# Antibody variants against an ArsR family regulator

The antibody Fv covered a largely acidic surface of a bacterial ArsR family transcriptional regulator, where helices, loops and short stretches of strand mixed carboxylates with arginines and a few hydrophobic side chains.

Target: MEERRLDLVAELLRALGHPLRLKILDFLREEERCVCEIIPAVGAEQSVVSKHLAVLRQAGVLEARKEGLRVLYRIRDPAILDLYDLAQDFVARRLGELAELAVGFQKPPKE

Starting design: VH: QVQLQESGPGLVKPSETLSLTCTVSGFPVSEAAWHWVRQAPGKGLEWLGVILRDGATRYNTPFTSRLTISVDTSKNQFSLKLSSVTAADTAVYYCARGLNRYLDHWGQGTLVTVSS VL: EIVLTQSPDFQSVTPKEKVTITCRASQSVNNFLHWYQQKPDQSPKLLIKHATTLASGIPSRFSGSGSGTDFTLTINSLEAEDAATYYCQQTYSKTKTFGQGTKLEIK

Structure prediction before any mutation:
């Protein structure tokens, strides 16, 4: 039971571990969108976007529905956005640390 | 420190167009969704609509024929136009920022009275 | 349209007591449900996002629970400054909707 839970968490994190999938999440932050809108928003080929949407759907991050001839994707549970935002905060703090080091290289050392 | 401030006429005549502007400071207007919400005196909150990051708009059903929401990135502002107003449109109008669907920053609100 | 029905409409409460406000959606909104506080003559203020997550700067006496159609806002040990009107909002659908509001007054 405990090992199965860890496997599910790892699968979720792997599903988020791609820049195009994160771009898809960014586009879907505010509402569901059709595949026809997602493709140009992320700037990738249709077949590539469709594969990434399938990864996110299979991981339970997105759900899909039909509306006429269109397929709409939405974030199933907004908690995924909180996870993504926390990861972005982590990266921002790390970038701030690197910027502090770069400022040190620009100054001559004191003796 | 994101700040939103509504501005526009406080009095509008019936059948005319209500026009409001929200000025955003401390955050780029291009980086969020922007909402308008109103509250008639003594009543609850009523969602009017949103403009998304890509310029797409969504309007509450009663307002689809009368409402226009737009963005001016050069002034870091977004706007509301509501045509053919009646006394029923008298309310406090709020602008608000949406990042992840919830409205985390609100303007202070501006009262608009529709009266002949 | 997804209708949100809050209960109660009004409640008079004593400081230090636990307060529970409910919000019922006419269909599932998953966890796209948020709570706002509006004090008299003020703008609404975000309290709870995504059903259960406390917004930045909000005291820990506030909590949210539920998912799908049934949601609860809880105020543990009510403070005098908590006298306000509370609104739930769903953002699952394209048309966002608010509940009718719950007004809390201090006895």

Every structure and effect reported here came from a computed model of the interface, not from measurement. Binder residues are labelled heavy or light and numbered sequentially along each chain.

## Light Phe32Tyr

The main point about light Phe32Tyr was that it strengthened the predicted interaction. In CDR-L1, the phenylalanine had rested against target Ile75 and Pro78, whereas the tyrosine hydrogen-bonded to the Ile75 backbone. Contacts also shifted elsewhere, including a new salt bridge from light Lys49 to target Asp82, so the gain may not have been purely local. This mutant became the baseline.

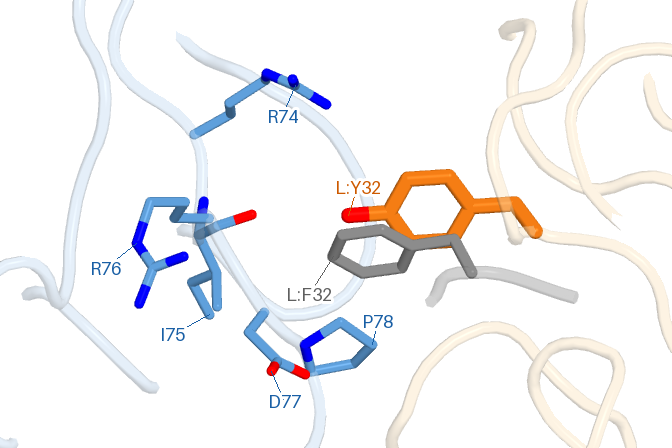
Light Phe32Tyr, with the old side chain gray, the new one orange and target Arg74 through Pro78 blue. Dashes in these pictures mark polar contacts in a single prediction; the description keeps to bonds found in a majority of the models.

## Heavy Arg101Tyr

With heavy Arg101Tyr, the complex was predicted to form more readily. The CDR-H3 arginine had engaged only target Glu30. Tyrosine hydrogen-bonded to the backbones of target Leu28 and Glu31 and lay against Arg29, Glu30, Glu31 and Leu81. Despite the nearby acids, a broad ring with a polar tip apparently fitted better than a positive charge. The edit was carried forward.

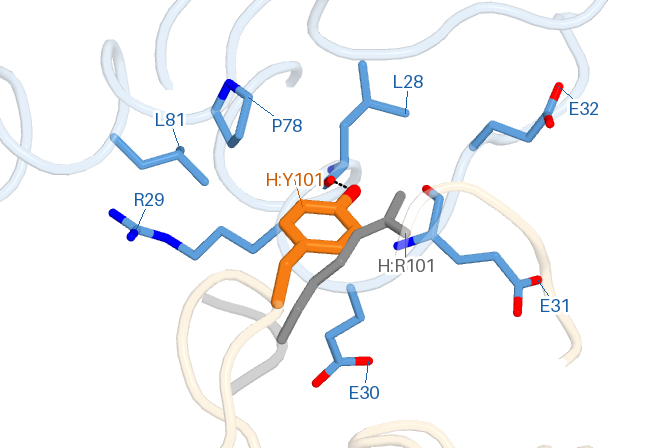
Heavy Arg101Tyr beside target Leu28 through Glu32 and Leu81.

## Heavy Ala33Ser and heavy Arg58Asn

The mutant combining heavy Ala33Ser and heavy Arg58Asn was compared with the baseline, and its predicted binding was judged better. In CDR-H1, serine touched target Glu30 as alanine had. In CDR-H2, asparagine replaced a salt bridge to target Glu31 with a hydrogen bond and removed a positive charge near target Arg33. Heavy Arg53 also gained a salt bridge to target Asp26. Relief of repulsion may have helped, but neither edit was tested alone. Both entered the baseline.

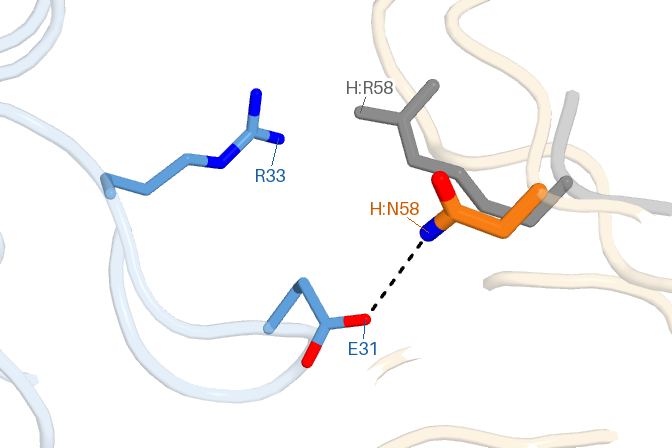
Heavy Arg58Asn with target Glu31 and Arg33.

## Light Tyr32Phe

The reversion light Tyr32Phe left the predicted interaction about the same. Phenylalanine gave up the hydrogen bond to target Ile75 but packed against that residue and Pro78. The hydroxyl thus seemed dispensable in this background, although the contacts did not explain why tyrosine had helped earlier. The baseline kept tyrosine.

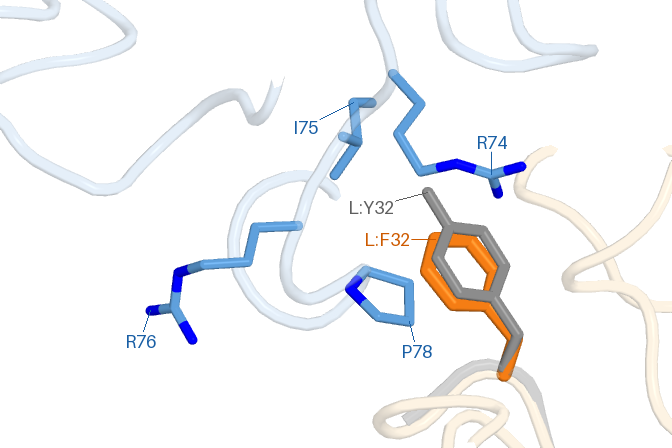
Light Tyr32Phe near target Ile75 and Pro78.

## Heavy Ser33Trp

When the binder carried heavy Ser33Trp, the complex was expected to form less readily. Serine had simply touched target Glu30, while tryptophan also hydrogen-bonded to it and reached Arg29. However, heavy Arg53 lost its packing and backbone hydrogen bond with target Glu30, suggesting that the bulky ring disturbed a useful neighbour. Serine was retained.

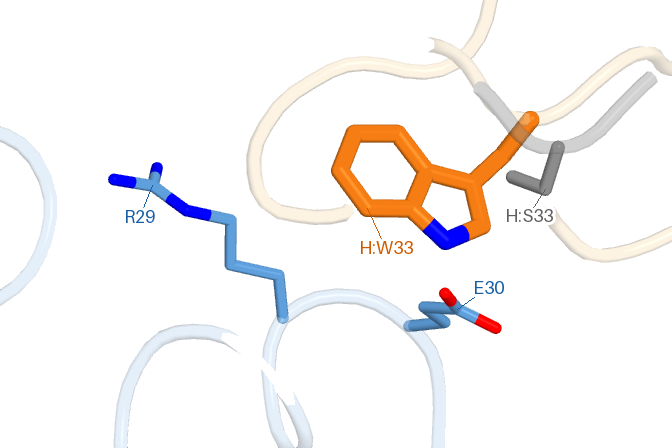
Heavy Ser33Trp beside target Arg29 and Glu30.

## Light Tyr32Lys

Against the baseline, the modelled binding of light Tyr32Lys was judged far worse. Tyrosine had bonded to the backbone of target Ile75 and leaned on Pro78. The mutant could not be placed reliably on the target, so its contacts were unknown. A flexible, charged chain was plausibly a poor substitute for the ring, and the edit was dropped.

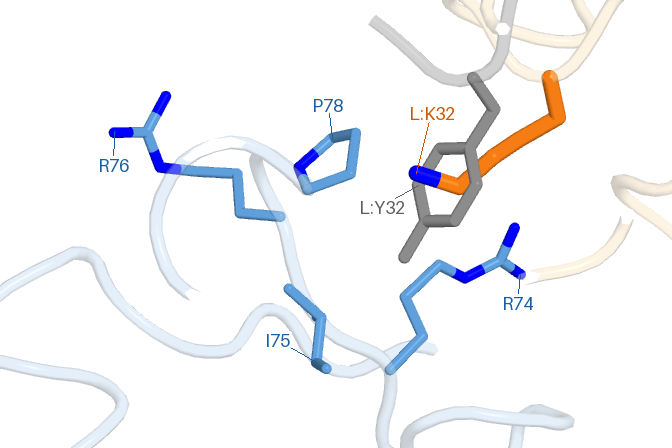
Light Tyr32Lys with target Arg74, Ile75, Arg76 and Pro78.

## Heavy Leu99Asp

The effect of heavy Leu99Asp was to weaken the predicted interaction. The CDR-H3 leucine had lain against target Arg29. Aspartate lost that contact and brought a negative charge near target Asp85, while heavy Asn100 lost its main-chain hydrogen bond to target Arg29. Repulsion and lost packing probably both contributed. Leucine stayed.

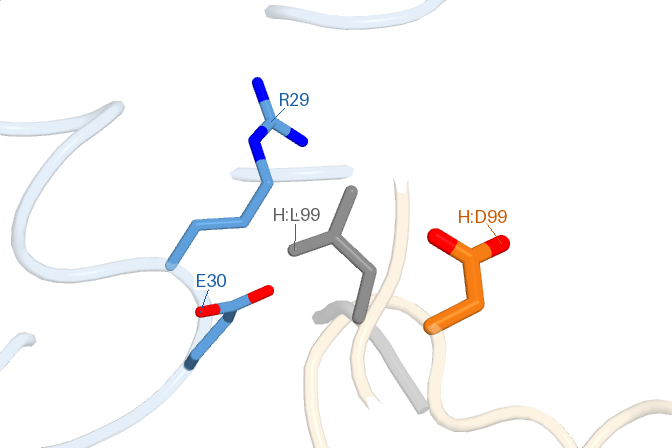
Heavy Leu99Asp near target Arg29 and Glu30.

## Heavy Arg53Tyr

With heavy Arg53Tyr, the complex was predicted to form less readily. The CDR-H2 arginine had made salt bridges and hydrogen bonds with target Asp26 and Glu30. Tyrosine kept only packing against Glu30, suggesting that a neutral ring could not replace a positive charge at this acidic pair. The baseline was unchanged.

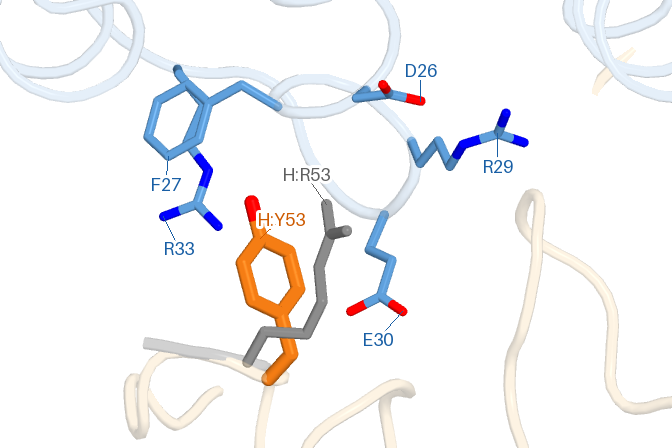
Heavy Arg53Tyr with target Asp26, Phe27, Arg29, Glu30 and Arg33.

## Light Tyr32Leu

The light Tyr32Leu mutant was judged far worse than the baseline in predicted binding. Leucine still touched target Pro78, but offered Ile75 neither tyrosine's hydrogen bond nor phenylalanine's packing. Light Asn30 also lost its hydrogen bond to target Glu63. The position appeared to need an aromatic ring rather than hydrophobicity alone, and tyrosine remained.

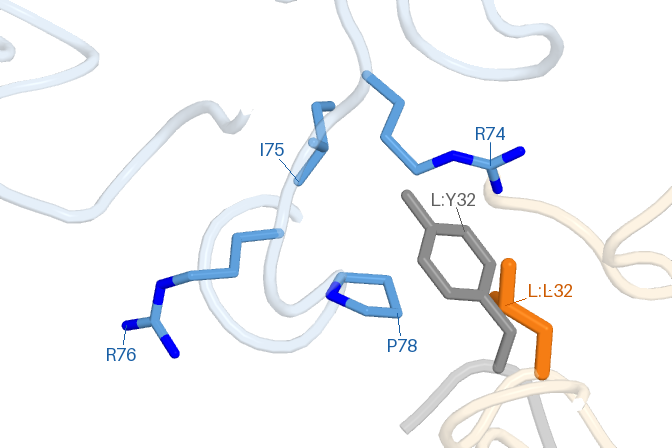
Light Tyr32Leu beside target Ile75 and Pro78.

## Heavy Tyr101Gln

Heavy Tyr101Gln weakened the computed interaction. Tyrosine had spanned target Leu28 through Glu31 and reached Leu81, whereas glutamine only bonded to the Arg29 backbone and touched Glu30. Like arginine before it, glutamine offered hydrogen bonding but seemingly too little packing surface. The edit was not kept.

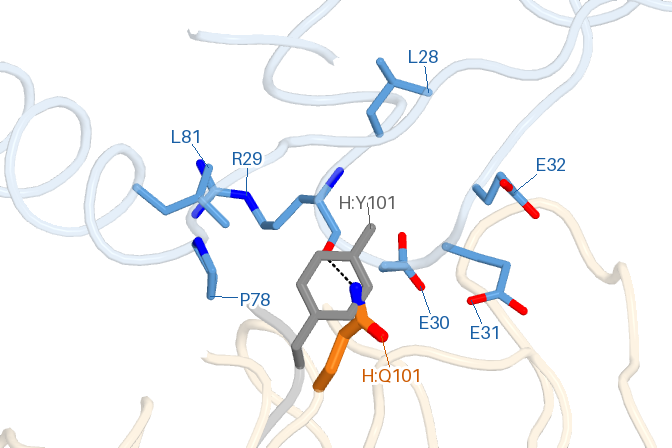
Heavy Tyr101Gln with target Leu28 through Glu32 and Leu81.

## Heavy Arg53Leu

After heavy Arg53Leu, the complex was expected to form less readily. Leucine stayed against target Glu30 but lost arginine's salt bridges and hydrogen bonds with Asp26 and Glu30. Its resemblance to the tyrosine mutant supported a role for charge pairing here. Arginine was retained.

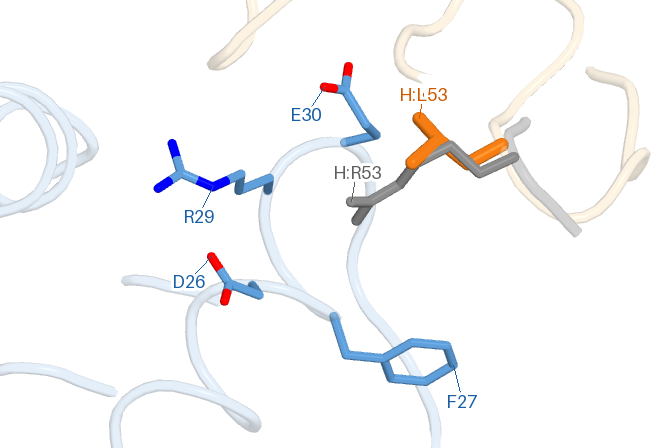
Heavy Arg53Leu near target Asp26 and Glu30.

## Heavy Asn100His and light Asn31His

The mutant with heavy Asn100His and light Asn31His was judged worse than the baseline in modelled binding. Heavy His100 kept hydrogen bonds to target Arg29 and Asp85 but lost the backbone-to-backbone bond with Arg29. Light His31 touched target Asp77 and Pro78 without asparagine's hydrogen bond to Asp77. Either ring could have spoiled a close polar fit, and their effects could not be separated. Neither was kept.

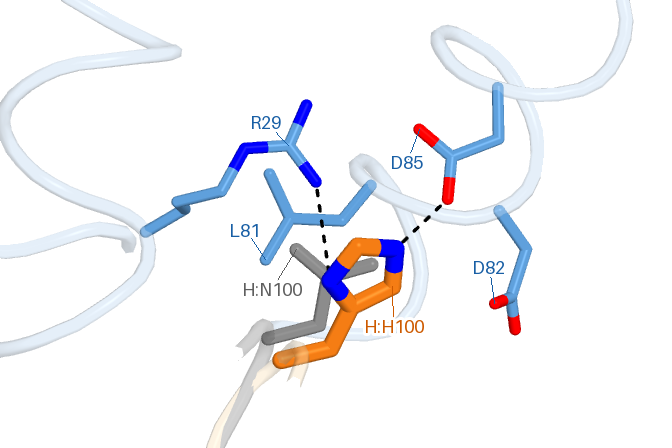
Heavy Asn100His with target Arg29, Leu81, Asp82 and Asp85.

## Heavy Asn100Gln and light His50Ile

Together, heavy Asn100Gln and light His50Ile greatly weakened the predicted interaction. The longer glutamine still reached target Leu81 and Asp85 but no longer bonded to Arg29. In CDR-L2, isoleucine preserved packing against target Pro78 and Ala79 but lost histidine's hydrogen bonds to Asp82 and the Pro78 backbone. Polar losses at either site could have been responsible. Both edits were dropped.

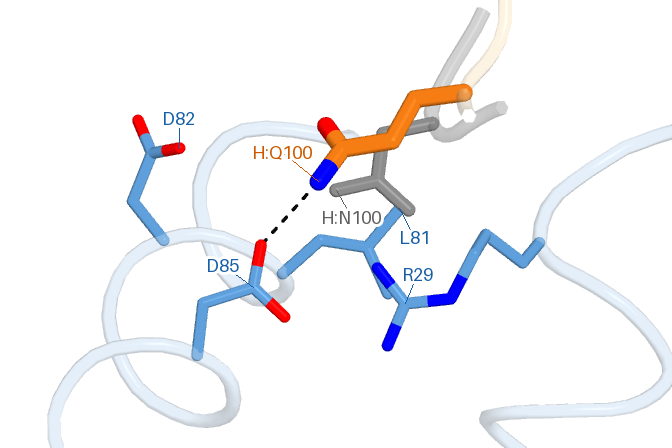
Heavy Asn100Gln beside target Arg29, Leu81, Asp82 and Asp85.

## Heavy Asn100Trp and light Tyr92Gly

With heavy Asn100Trp and light Tyr92Gly, the complex was predicted to form far less readily. Tryptophan lay against target Arg29, Leu81 and Asp85 and still bonded to Asp85, but lost the hydrogen bonds to Arg29. In CDR-L3, glycine kept the backbone hydrogen bond to target Arg74 but had no ring to pack there. The penalty could not be assigned to either edit, and the baseline stood.

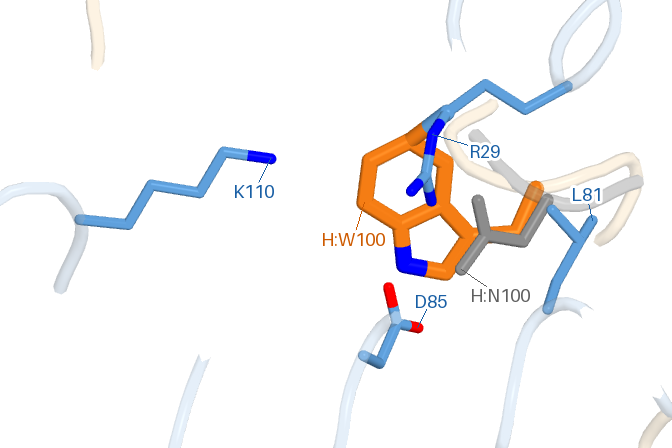
Heavy Asn100Trp near target Arg29, Leu81 and Asp85.

## Light Tyr92Phe

The light Tyr92Phe mutant was judged about equivalent to the baseline in predicted binding. Phenylalanine preserved both the packing and the backbone hydrogen bond with target Arg74, so the hydroxyl appeared to add little. The baseline kept tyrosine.

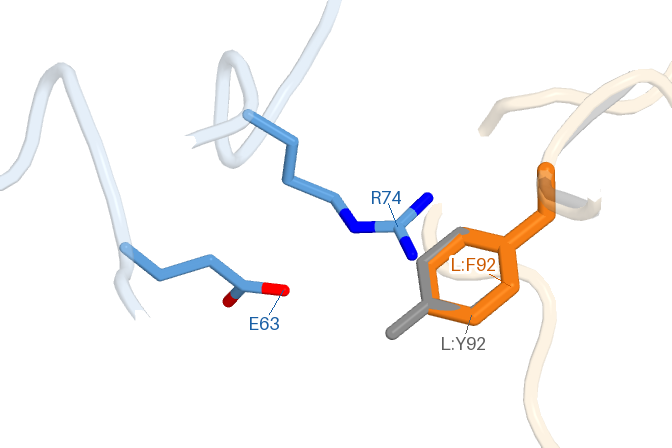
Light Tyr92Phe with target Glu63 and Arg74.

## The final design and the target's preferences

The best design carried light Phe32Tyr with heavy Ala33Ser, Arg58Asn and Arg101Tyr. Its interface was modelled with confidence, and its predicted binding was far better than that of the starting design.

Final design: VH: QVQLQESGPGLVKPSETLSLTCTVSGFPVSEASWHWVRQAPGKGLEWLGVILRDGATNYNTPFTSRLTISVDTSKNQFSLKLSSVTAADTAVYYCARGLNYYLDHWGQGTLVTVSS VL: EIVLTQSPDFQSVTPKEKVTITCRASQSVNNYLHWYQQKPDQSPKLLIKHATTLASGIPSRFSGSGSGTDFTLTINSLEAEDAATYYCQQTYSKTKTFGQGTKLEIK

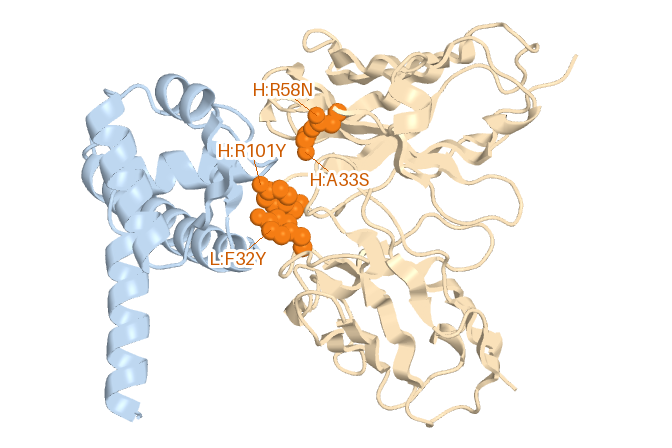
The final complex, with the target pale blue, the binder pale orange and side chains that differ from the start as orange spheres.

On the heavy chain, the predictions favored tyrosine at 101, spanning target Leu28 through Glu31 and reaching Leu81, and a positive arginine at 53, paired with target Asp26 and Glu30. They also favored a small residue at heavy 33 and leucine over an acid at heavy 99. On the light chain, they favored an aromatic ring at 32 against target Ile75 and Pro78. Tyrosine and phenylalanine served about equally there in the final background, as they did at light 92 beside target Arg74.

Support for hydrogen-bonding asparagines at heavy 58, heavy 100 and light 31, and for histidine at light 50, came only from paired edits and was less certain. The predictions argued against bulk at heavy 33, a negative charge near target Asp85, neutral replacements at heavy 53, and loss of the ring at heavy 101 or, especially, light 32.